Scientist: The target is a four-helix bundle protein from Chitinophagaceae, possibly one domain of a larger chain.

Its sequence is: MENKYVDLEQRTERFSLAIRDFCVKIKKDTINLEYIKQVVRSAGSVGANYIEANDGLGNKDKKMKIRISKKEAKESAYWLRHVLVYEKVDLEKIKLELISEAQQLVLIFAAILRKLDD

The starting minibinder, 83 residues long, is: GWSQAQVDRITEEMLAVLIKHGLAKDVARSRRVLKEAVRKVNEGKKKGVSDPALIWVLVTHLVKNGFEPYEEAFEEAAAAMDQ

Computed backbone of the complex, before any changes:
């Protein structure tokens, strides 16, 4: 396949895998387990819905799936802010980077939806 | 791809959006960053890069350069690409 650009499906998958890898490193106490469950589900849903949006749907159904991807990206940022990293600097840096990536995905999906409203 | 006149108009339209939303703290710097972003988008456009990927180029460039990720501002700025 051409290496001219990285497509958005690949970016959403990379995000979900990065969330998984981050969560592997997090202390598994009773509180964190709840936040981890939520963010792993929401992060995976971002890409799953976007892949579905690109699977030959009509315009209305495509927009619906992209709206879900945007919602799940917002939710991922929300749950990430709740995860406790117990002041471990390297984990805090990773957490902030993942929050930024989730926020960027929200912006990208919002702009795509705007263009599909034509 | 866009002509130089179109690149200039798009850049100024995006700048006006960022100013309107309070995101352009340093107007001269903001213009320089946006000009580079629009140039990068235009390069992708000339190569036939898809619209989602062009939006990705714009968003990532602005966030990397410190613009607050305010959804309404970015949505409105990206609309300038419809020239």
């Amino acid at each position: 396949m051409e290496n001219k650009y990285v497509d958005l499906e690949q970016r959403t998958e990379r995000f979900s895998l990065a969330i998984r890898d981050f969560c592997v490193k997090i202390k598994k106490d009773t509180i964190n387990l709840e936040y981890i469950k939520q963010v792993v589900r929401s992060a995976g849903s971002v890409g799953a819905n976007y892949i579905e949006a690109n699977d030959g749907l009509g315009n209305k159904d495509k927009k619906m799936k992209i709206r879900i991807s945007k919602k799940e990206a917002k939710e991922s940022a929300y749950w990430l802010r709740h995860v406790l990293v117990y002041e471990k600097v390297d984990l805090e840096k990773i957490k902030l980077e993942l929050i930024s990536e989730a926020q960027q995905l929200v912006l990208i999906f919002a702009a795509i939806l705007r263009k599909l409203d034509d | 791809g866009w002509s130089q006149a179109q690149v200039d108009r798009i850049t100024e339209e995006m700048l006006a959006v960022l100013i309107k939303h309070g995101l352009a703290k340093d107007v001269a710097r903001s213009r320089r960053v946006l000009k580079e972003a629009v140039r990068k988008v235009n390069e992708g456009k000339k190569k036939g890069v898809s619209d989602p990927a062009l939006i990705w180029v714009l968003v990532t460039h602005l966030v990397k350069n410190g613009f607050e990720p305010y959804e309404e501002a970015f949505e409105e700025a990206a609309a300038a690409m419809d020239q």

Where do they meet?

Colleague: Mainly along a target helix bearing hydrophobic Leu107, Ile108 and Ile112, with basic Arg11, Lys70, Lys74 and Lys115 nearby. Binder helices 3 and 4 cover this site. All structures and binding outcomes here are computed predictions, not measurements.

Scientist: What does Glu75 to Asp do in binder helix 4?

Colleague: Predicted affinity is essentially unchanged. Glutamate only grazes target Ala110 and Arg114, while aspartate forms a salt bridge with Arg114. That pairing brings no clear benefit, so the starting design remains the current lead.

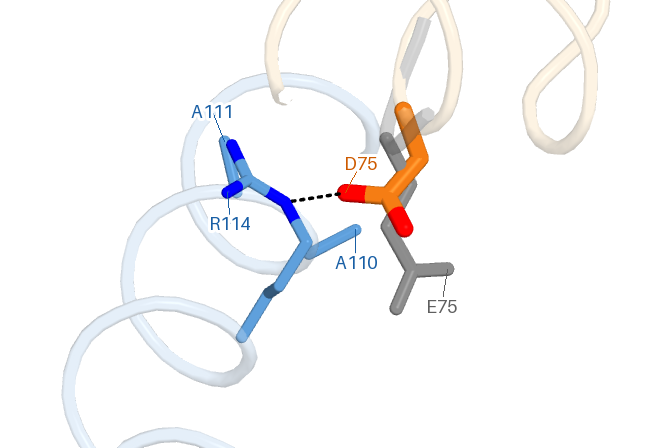
Glu75 to Asp, with the old side chain gray, the new one orange, and target Ala110, Ala111 and Arg114 blue. The close-ups each come from a single predicted structure, whose polar contacts are dashed; the text follows the consensus of the predictions, so the two can differ.

Scientist: And Thr60 to Pro in helix 3, with Asp82 to Ser in helix 4?

Colleague: The calculation strongly disfavors the pair and finds no reliable binding mode. Thr60 hydrogen-bonds to target Arg11 and Gln104 in the current lead, and Asp82 pairs with target Lys115. Proline may also distort the helix, but the swaps' effects cannot be separated.

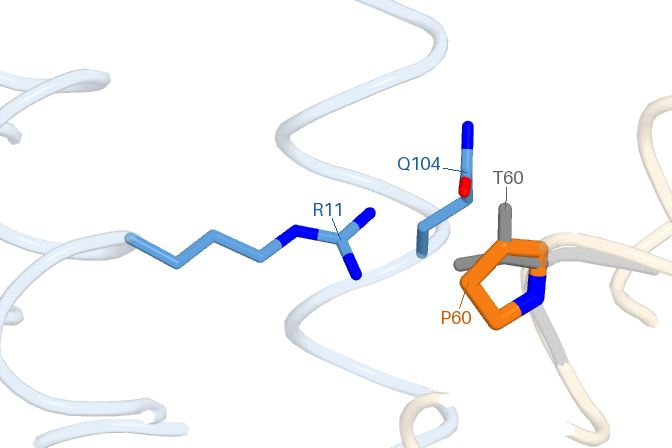
Thr60 to Pro, overlaid on the earlier pose, with target Arg11 and Gln104.

Scientist: What about Phe74 to Trp in helix 4?

Colleague: Predicted affinity decreases sharply, and the binder's placement becomes uncertain. Phenylalanine rests against target Leu107, where the larger indole may not fit.

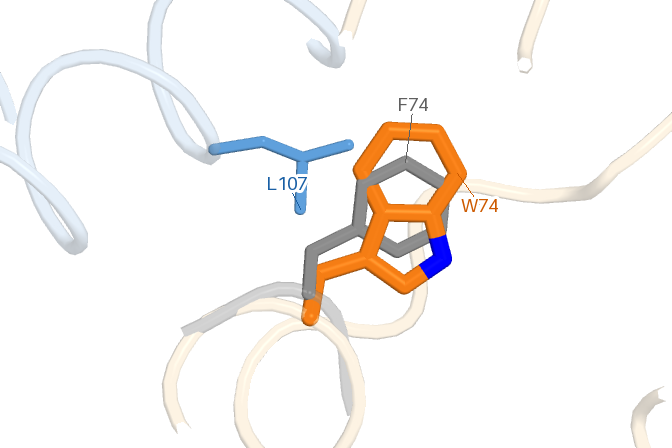
Phe74 to Trp, overlaid on the earlier pose, with target Leu107.

Scientist: Pro52 to Arg plus Thr60 to Ile, both in helix 3?

Colleague: This design badly underperforms in silico, with no dependable pose. Arginine puts a charge where proline meets target Ile112, and isoleucine lacks threonine's hydrogen-bonding hydroxyl. Either could be responsible.

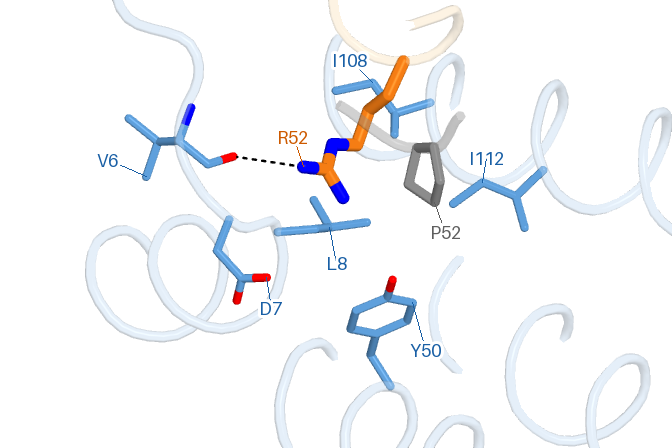
Pro52 to Arg, with target residues including Leu8, Ile108 and Ile112.

Scientist: How does Tyr70 to Thr fare, in the loop before helix 4?

Colleague: The modelled interface improves, making this the current lead. Both side chains merely brush target Leu107, so local contacts don't explain it. Elsewhere, binder Gly44 gains a backbone hydrogen bond to target Tyr5, while binder Pro52 and Glu71 reach target Leu8 and Val106, respectively. Perhaps the smaller residue lets the binder settle differently.

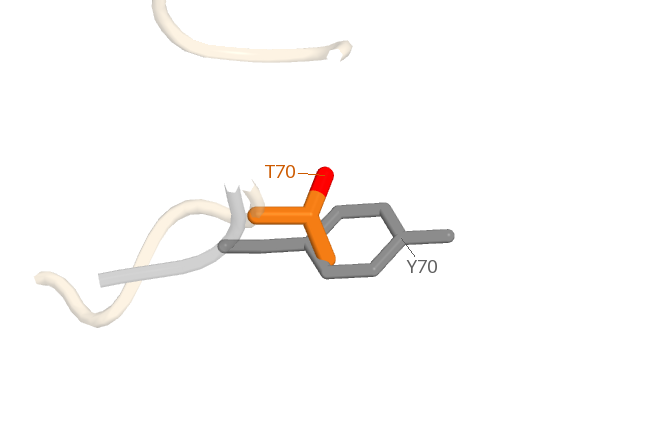
Tyr70 to Thr, with no target residue close enough to draw.

Scientist: Pro69 to Met in that loop, together with Glu75 to Tyr?

Colleague: The design is predicted to bind more weakly. Methionine keeps proline's contact with target Leu107. Tyrosine retains target Ala110, adds Arg114 and hydrogen-bonds to Asp117. These extra contacts don't account for the decline, and neither swap can be singled out.

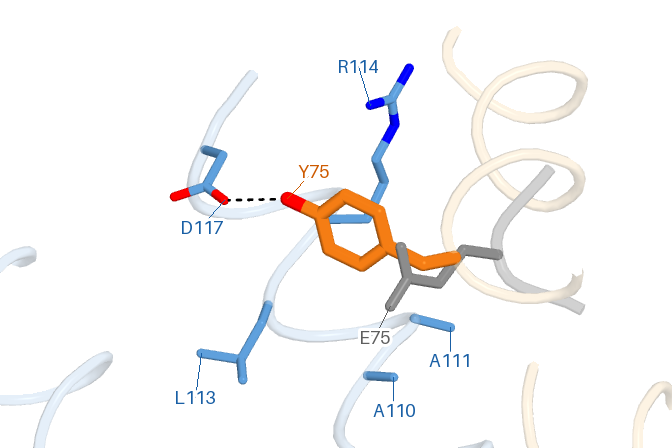
Glu75 to Tyr, with target residues including Ala110, Arg114 and Asp117.

Scientist: What happens with Lys45 to Met in helix 2?

Colleague: It is heavily disfavored by the calculation, and no convincing complex emerges. Lys45 has no consistent target contact, so any role is probably indirect.

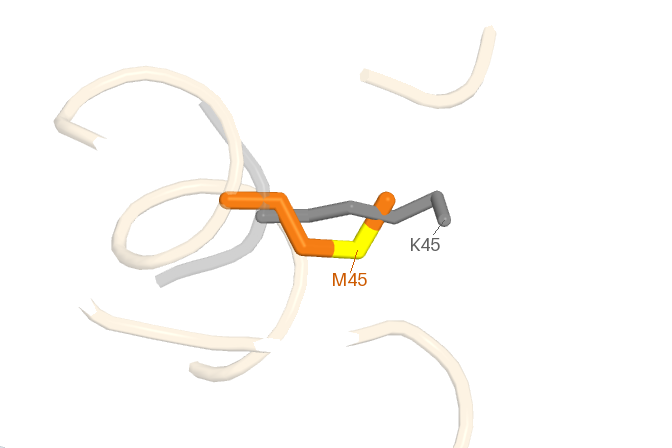
Lys45 to Met, overlaid on the earlier pose, with no target residue near enough to draw.

Scientist: And Glu43 to Asn in the same helix?

Colleague: Predicted affinity drops steeply, leaving the pose unresolved. Glu43 only skims target Lys4 and Tyr5. Its negative charge may matter, though such light contact hardly explains the size of the loss.

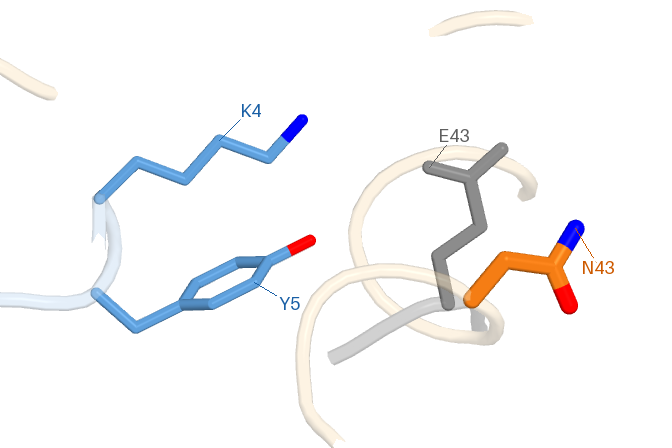
Glu43 to Asn, overlaid on the earlier pose, with target Lys4 and Tyr5.

Scientist: Asp51 to Glu in helix 3, with Ala79 to Asp in helix 4?

Colleague: This design is predicted to bind more tightly, and both swaps enter the current lead. Position 51 still touches target Lys115 but loses its salt bridge. Alanine at 79 scarcely reaches target Arg114, whereas aspartate lies against it and pairs with its charge. That is a plausible source of the gain, although the swaps arrive together.

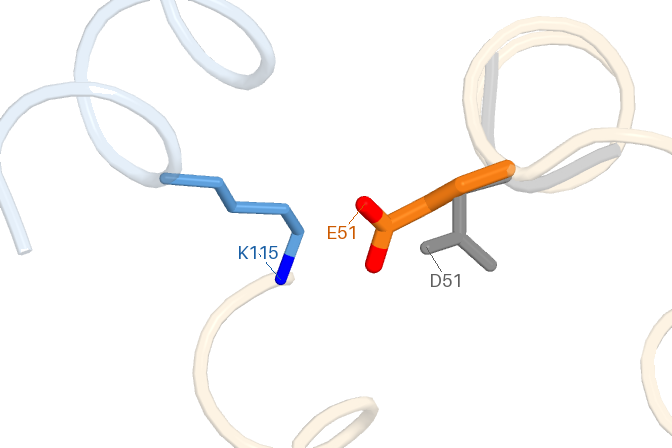
Asp51 to Glu, with target Lys115.

Scientist: What does Glu75 to Tyr do alone on this background?

Colleague: The modelled interface deteriorates greatly. In the current lead, Glu75 now forms a salt bridge with target Arg114. Tyrosine preserves packing against target Ala110 and Arg114 but cannot supply the charge. The backbone hydrogen bond from binder Ala78 to target Lys115 also disappears.

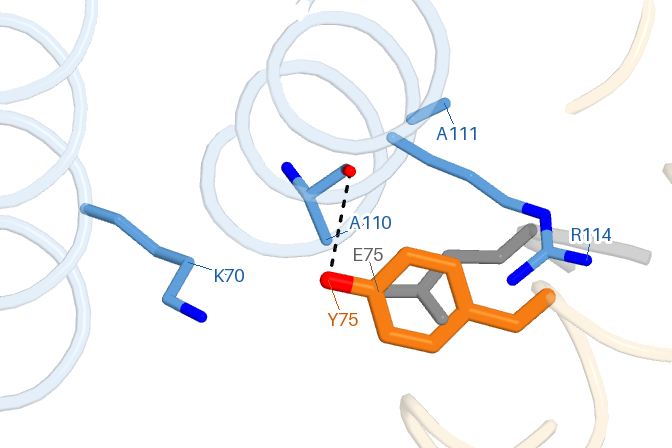
Glu75 to Tyr, with target Lys70, Ala110, Ala111 and Arg114.

Scientist: Glu43 to Gln combined with Glu51 to Gly?

Colleague: The combination underperforms severely in silico and cannot be placed reliably. Glu43 now pairs with target Lys4, and glutamine, like asparagine, removes its charge. Glycine removes the side chain touching target Lys115 and may loosen helix 3, so both could contribute.

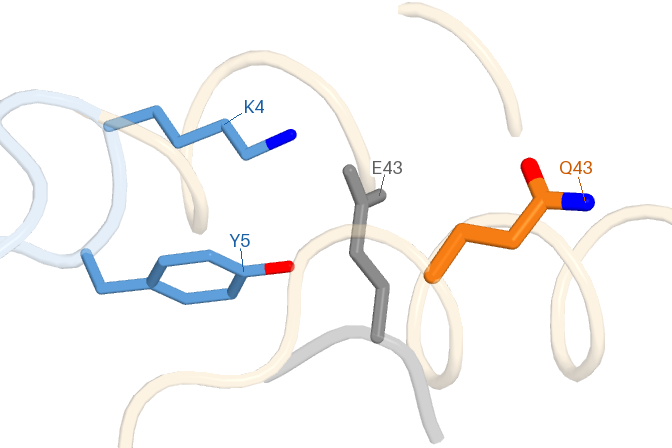
Glu43 to Gln, overlaid on the earlier pose, with target Lys4 and Tyr5.

Scientist: How about Glu43 to Asp with Asp79 to Glu?

Colleague: Predicted affinity decreases. Glu79 maintains the bridge to target Arg114, but the shorter Asp43 loses target Lys4 and just grazes Tyr5. Binder Thr60 also loses its hydrogen bond to target Arg11. Reach may matter alongside charge at 43, though this pair doesn't isolate it.

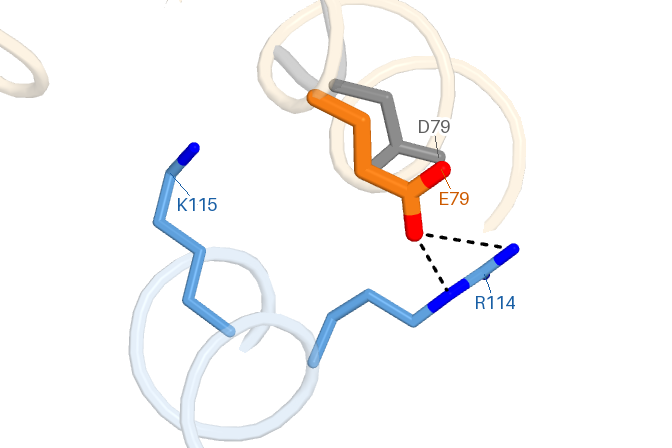
Asp79 to Glu, with target Arg114 and Lys115.

Scientist: And Glu75 to Arg?

Colleague: Much weaker binding is predicted. Arginine still meets target Ala110, but gives up the Arg114 bridge and brings positive charge near target Lys70. Together with the aspartate and tyrosine results, this suggests the position suits an acid.

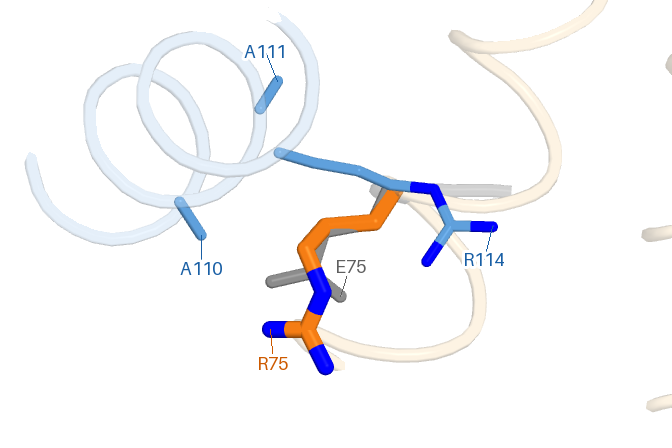
Glu75 to Arg, with target Ala110, Ala111 and Arg114.

Scientist: What does Val59 to Ala do in helix 3?

Colleague: The modelled interface deteriorates. Valine spans target Gln104, Leu107 and Ile108, while alanine reaches only Ile108, probably leaving this largely hydrophobic patch underfilled.

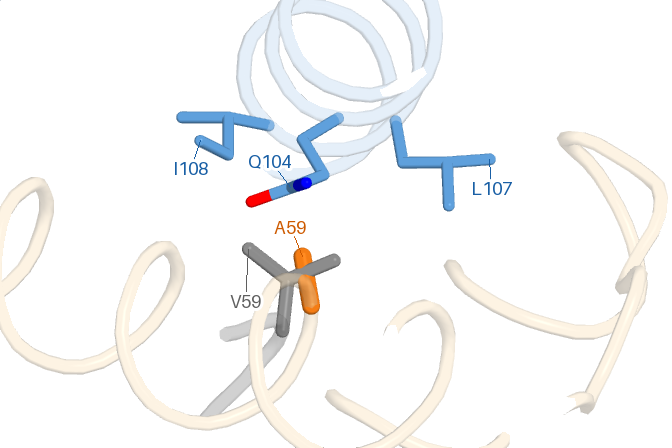
Val59 to Ala, with target Gln104, Leu107 and Ile108.

Scientist: Pro52 to Phe?

Colleague: The calculation disfavors it by a wide margin. Proline nestles against target Leu8 and Ile112, and phenylalanine keeps only Ile112. Binder Lys40 and Val57 also lose their contacts with target Tyr5, suggesting that the bulky ring shifts the neighboring interface.

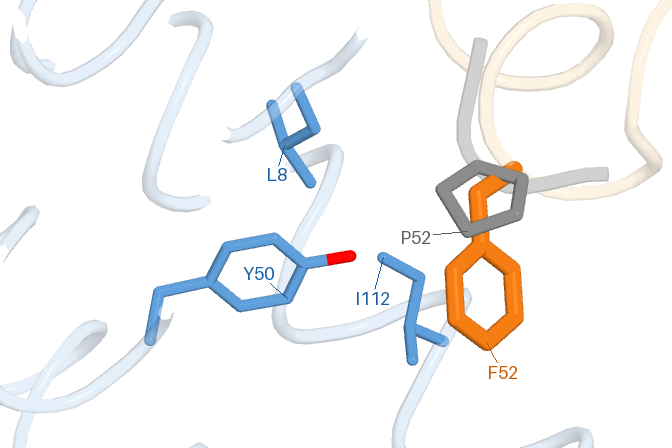
Pro52 to Phe, with target Leu8, Tyr50 and Ile112.

Scientist: What about Trp56 to Ser in helix 3?

Colleague: Predicted affinity increases greatly, and this becomes the current lead. Tryptophan lies against target Val6, Arg11 and Ile108. Serine trades that packing for side-chain and backbone hydrogen bonds to Arg11, while binder Leu54 gains contact with target Tyr5. A small polar residue seems to suit the arginine better and may relieve crowding.

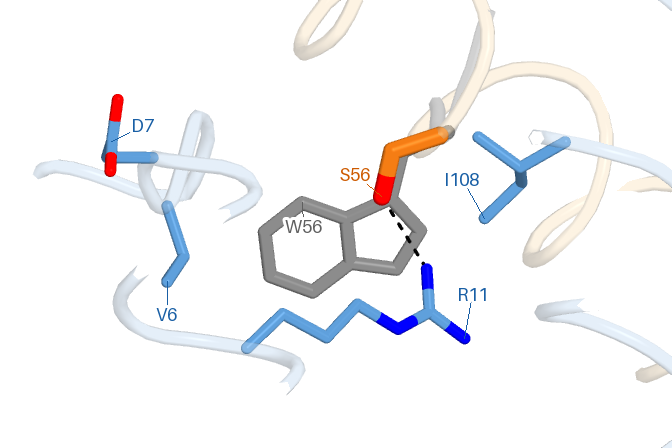
Trp56 to Ser, with target Val6, Asp7, Arg11 and Ile108.

Scientist: Glu71 to Leu in helix 4?

Colleague: It underperforms in silico. Glutamate bridges to target Lys70 and Lys74 while touching Val106 and Ala110. Leucine offers hydrophobic contact with target Leu107 and Ala110, which apparently cannot replace those charge pairs.

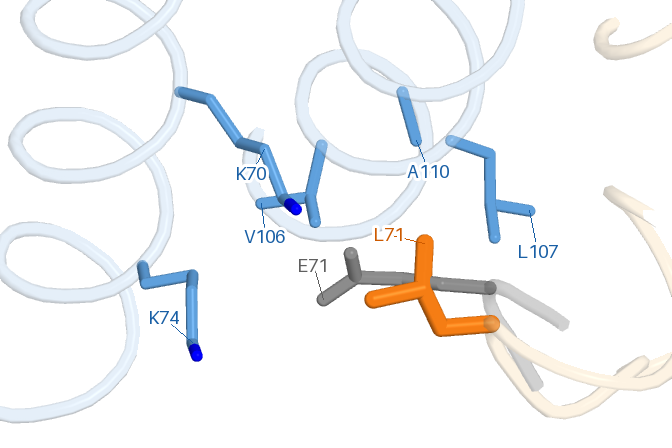
Glu71 to Leu, with target Lys70, Lys74, Val106, Leu107 and Ala110.

Scientist: And Glu51 back to Asp?

Colleague: Predicted binding is about level, so the current lead keeps glutamate. Contact with target Lys115 fades with aspartate, at little apparent cost. This suggests Ala79 to Asp drives the earlier paired gain, although the background has since changed.

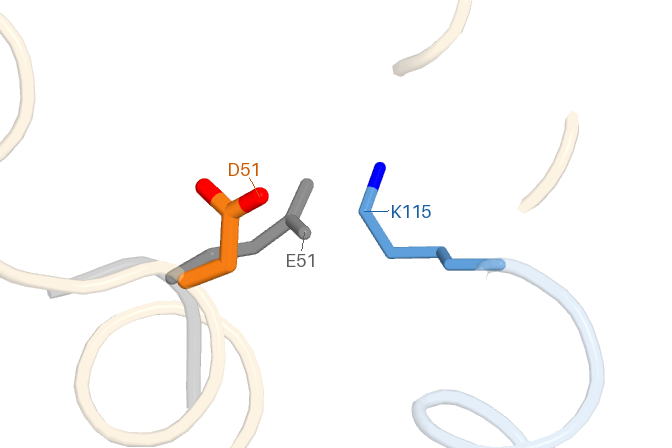
Glu51 to Asp, with target Lys115.

Scientist: Which design comes out best overall?

Colleague: The one carrying Tyr70 to Thr, Asp51 to Glu, Ala79 to Asp and Trp56 to Ser. It is predicted to bind far more tightly than the start, with a confidently modelled interface.

Its sequence is: GWSQAQVDRITEEMLAVLIKHGLAKDVARSRRVLKEAVRKVNEGKKKGVSEPALISVLVTHLVKNGFEPTEEAFEEAADAMDQ

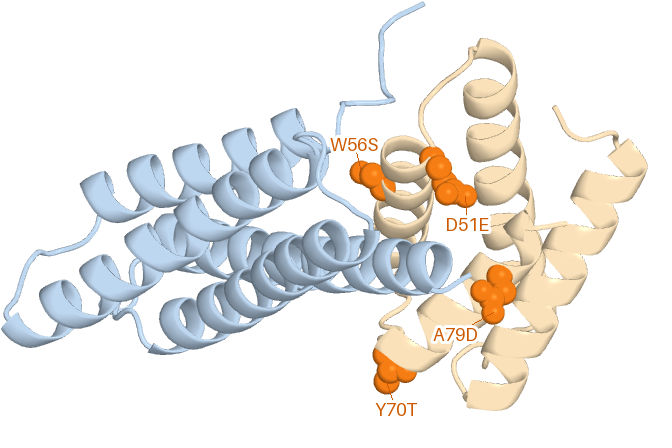
The final complex, with the target pale blue, the binder pale orange and side chains that differ from the start as orange spheres.

Scientist: So what does this target want from a binder?

Colleague: The predictions favor a closely fitted hydrophobic center, with binder Pro52, Ile55, Val59 and Phe74 covering target Leu8, Leu107, Ile108, Ala111 and Ile112. Beside it, they favor small hydroxyl-bearing residues at binder positions 56 and 60 to hydrogen-bond with target Arg11, and threonine over tyrosine at 70. Acids complement the basic rim: binder Glu43 meets target Lys4, Glu71 meets target Lys70 and Lys74, and Glu75 and Asp79 meet target Arg114. Either acid serves at binder position 51.

In the binder, the predictions argue against extra bulk at 52 or 74, shrinking Val59, and removing the negative charge at 43, 71 or 75. They also favor keeping Lys45 over methionine, even though it makes no steady contact with the target.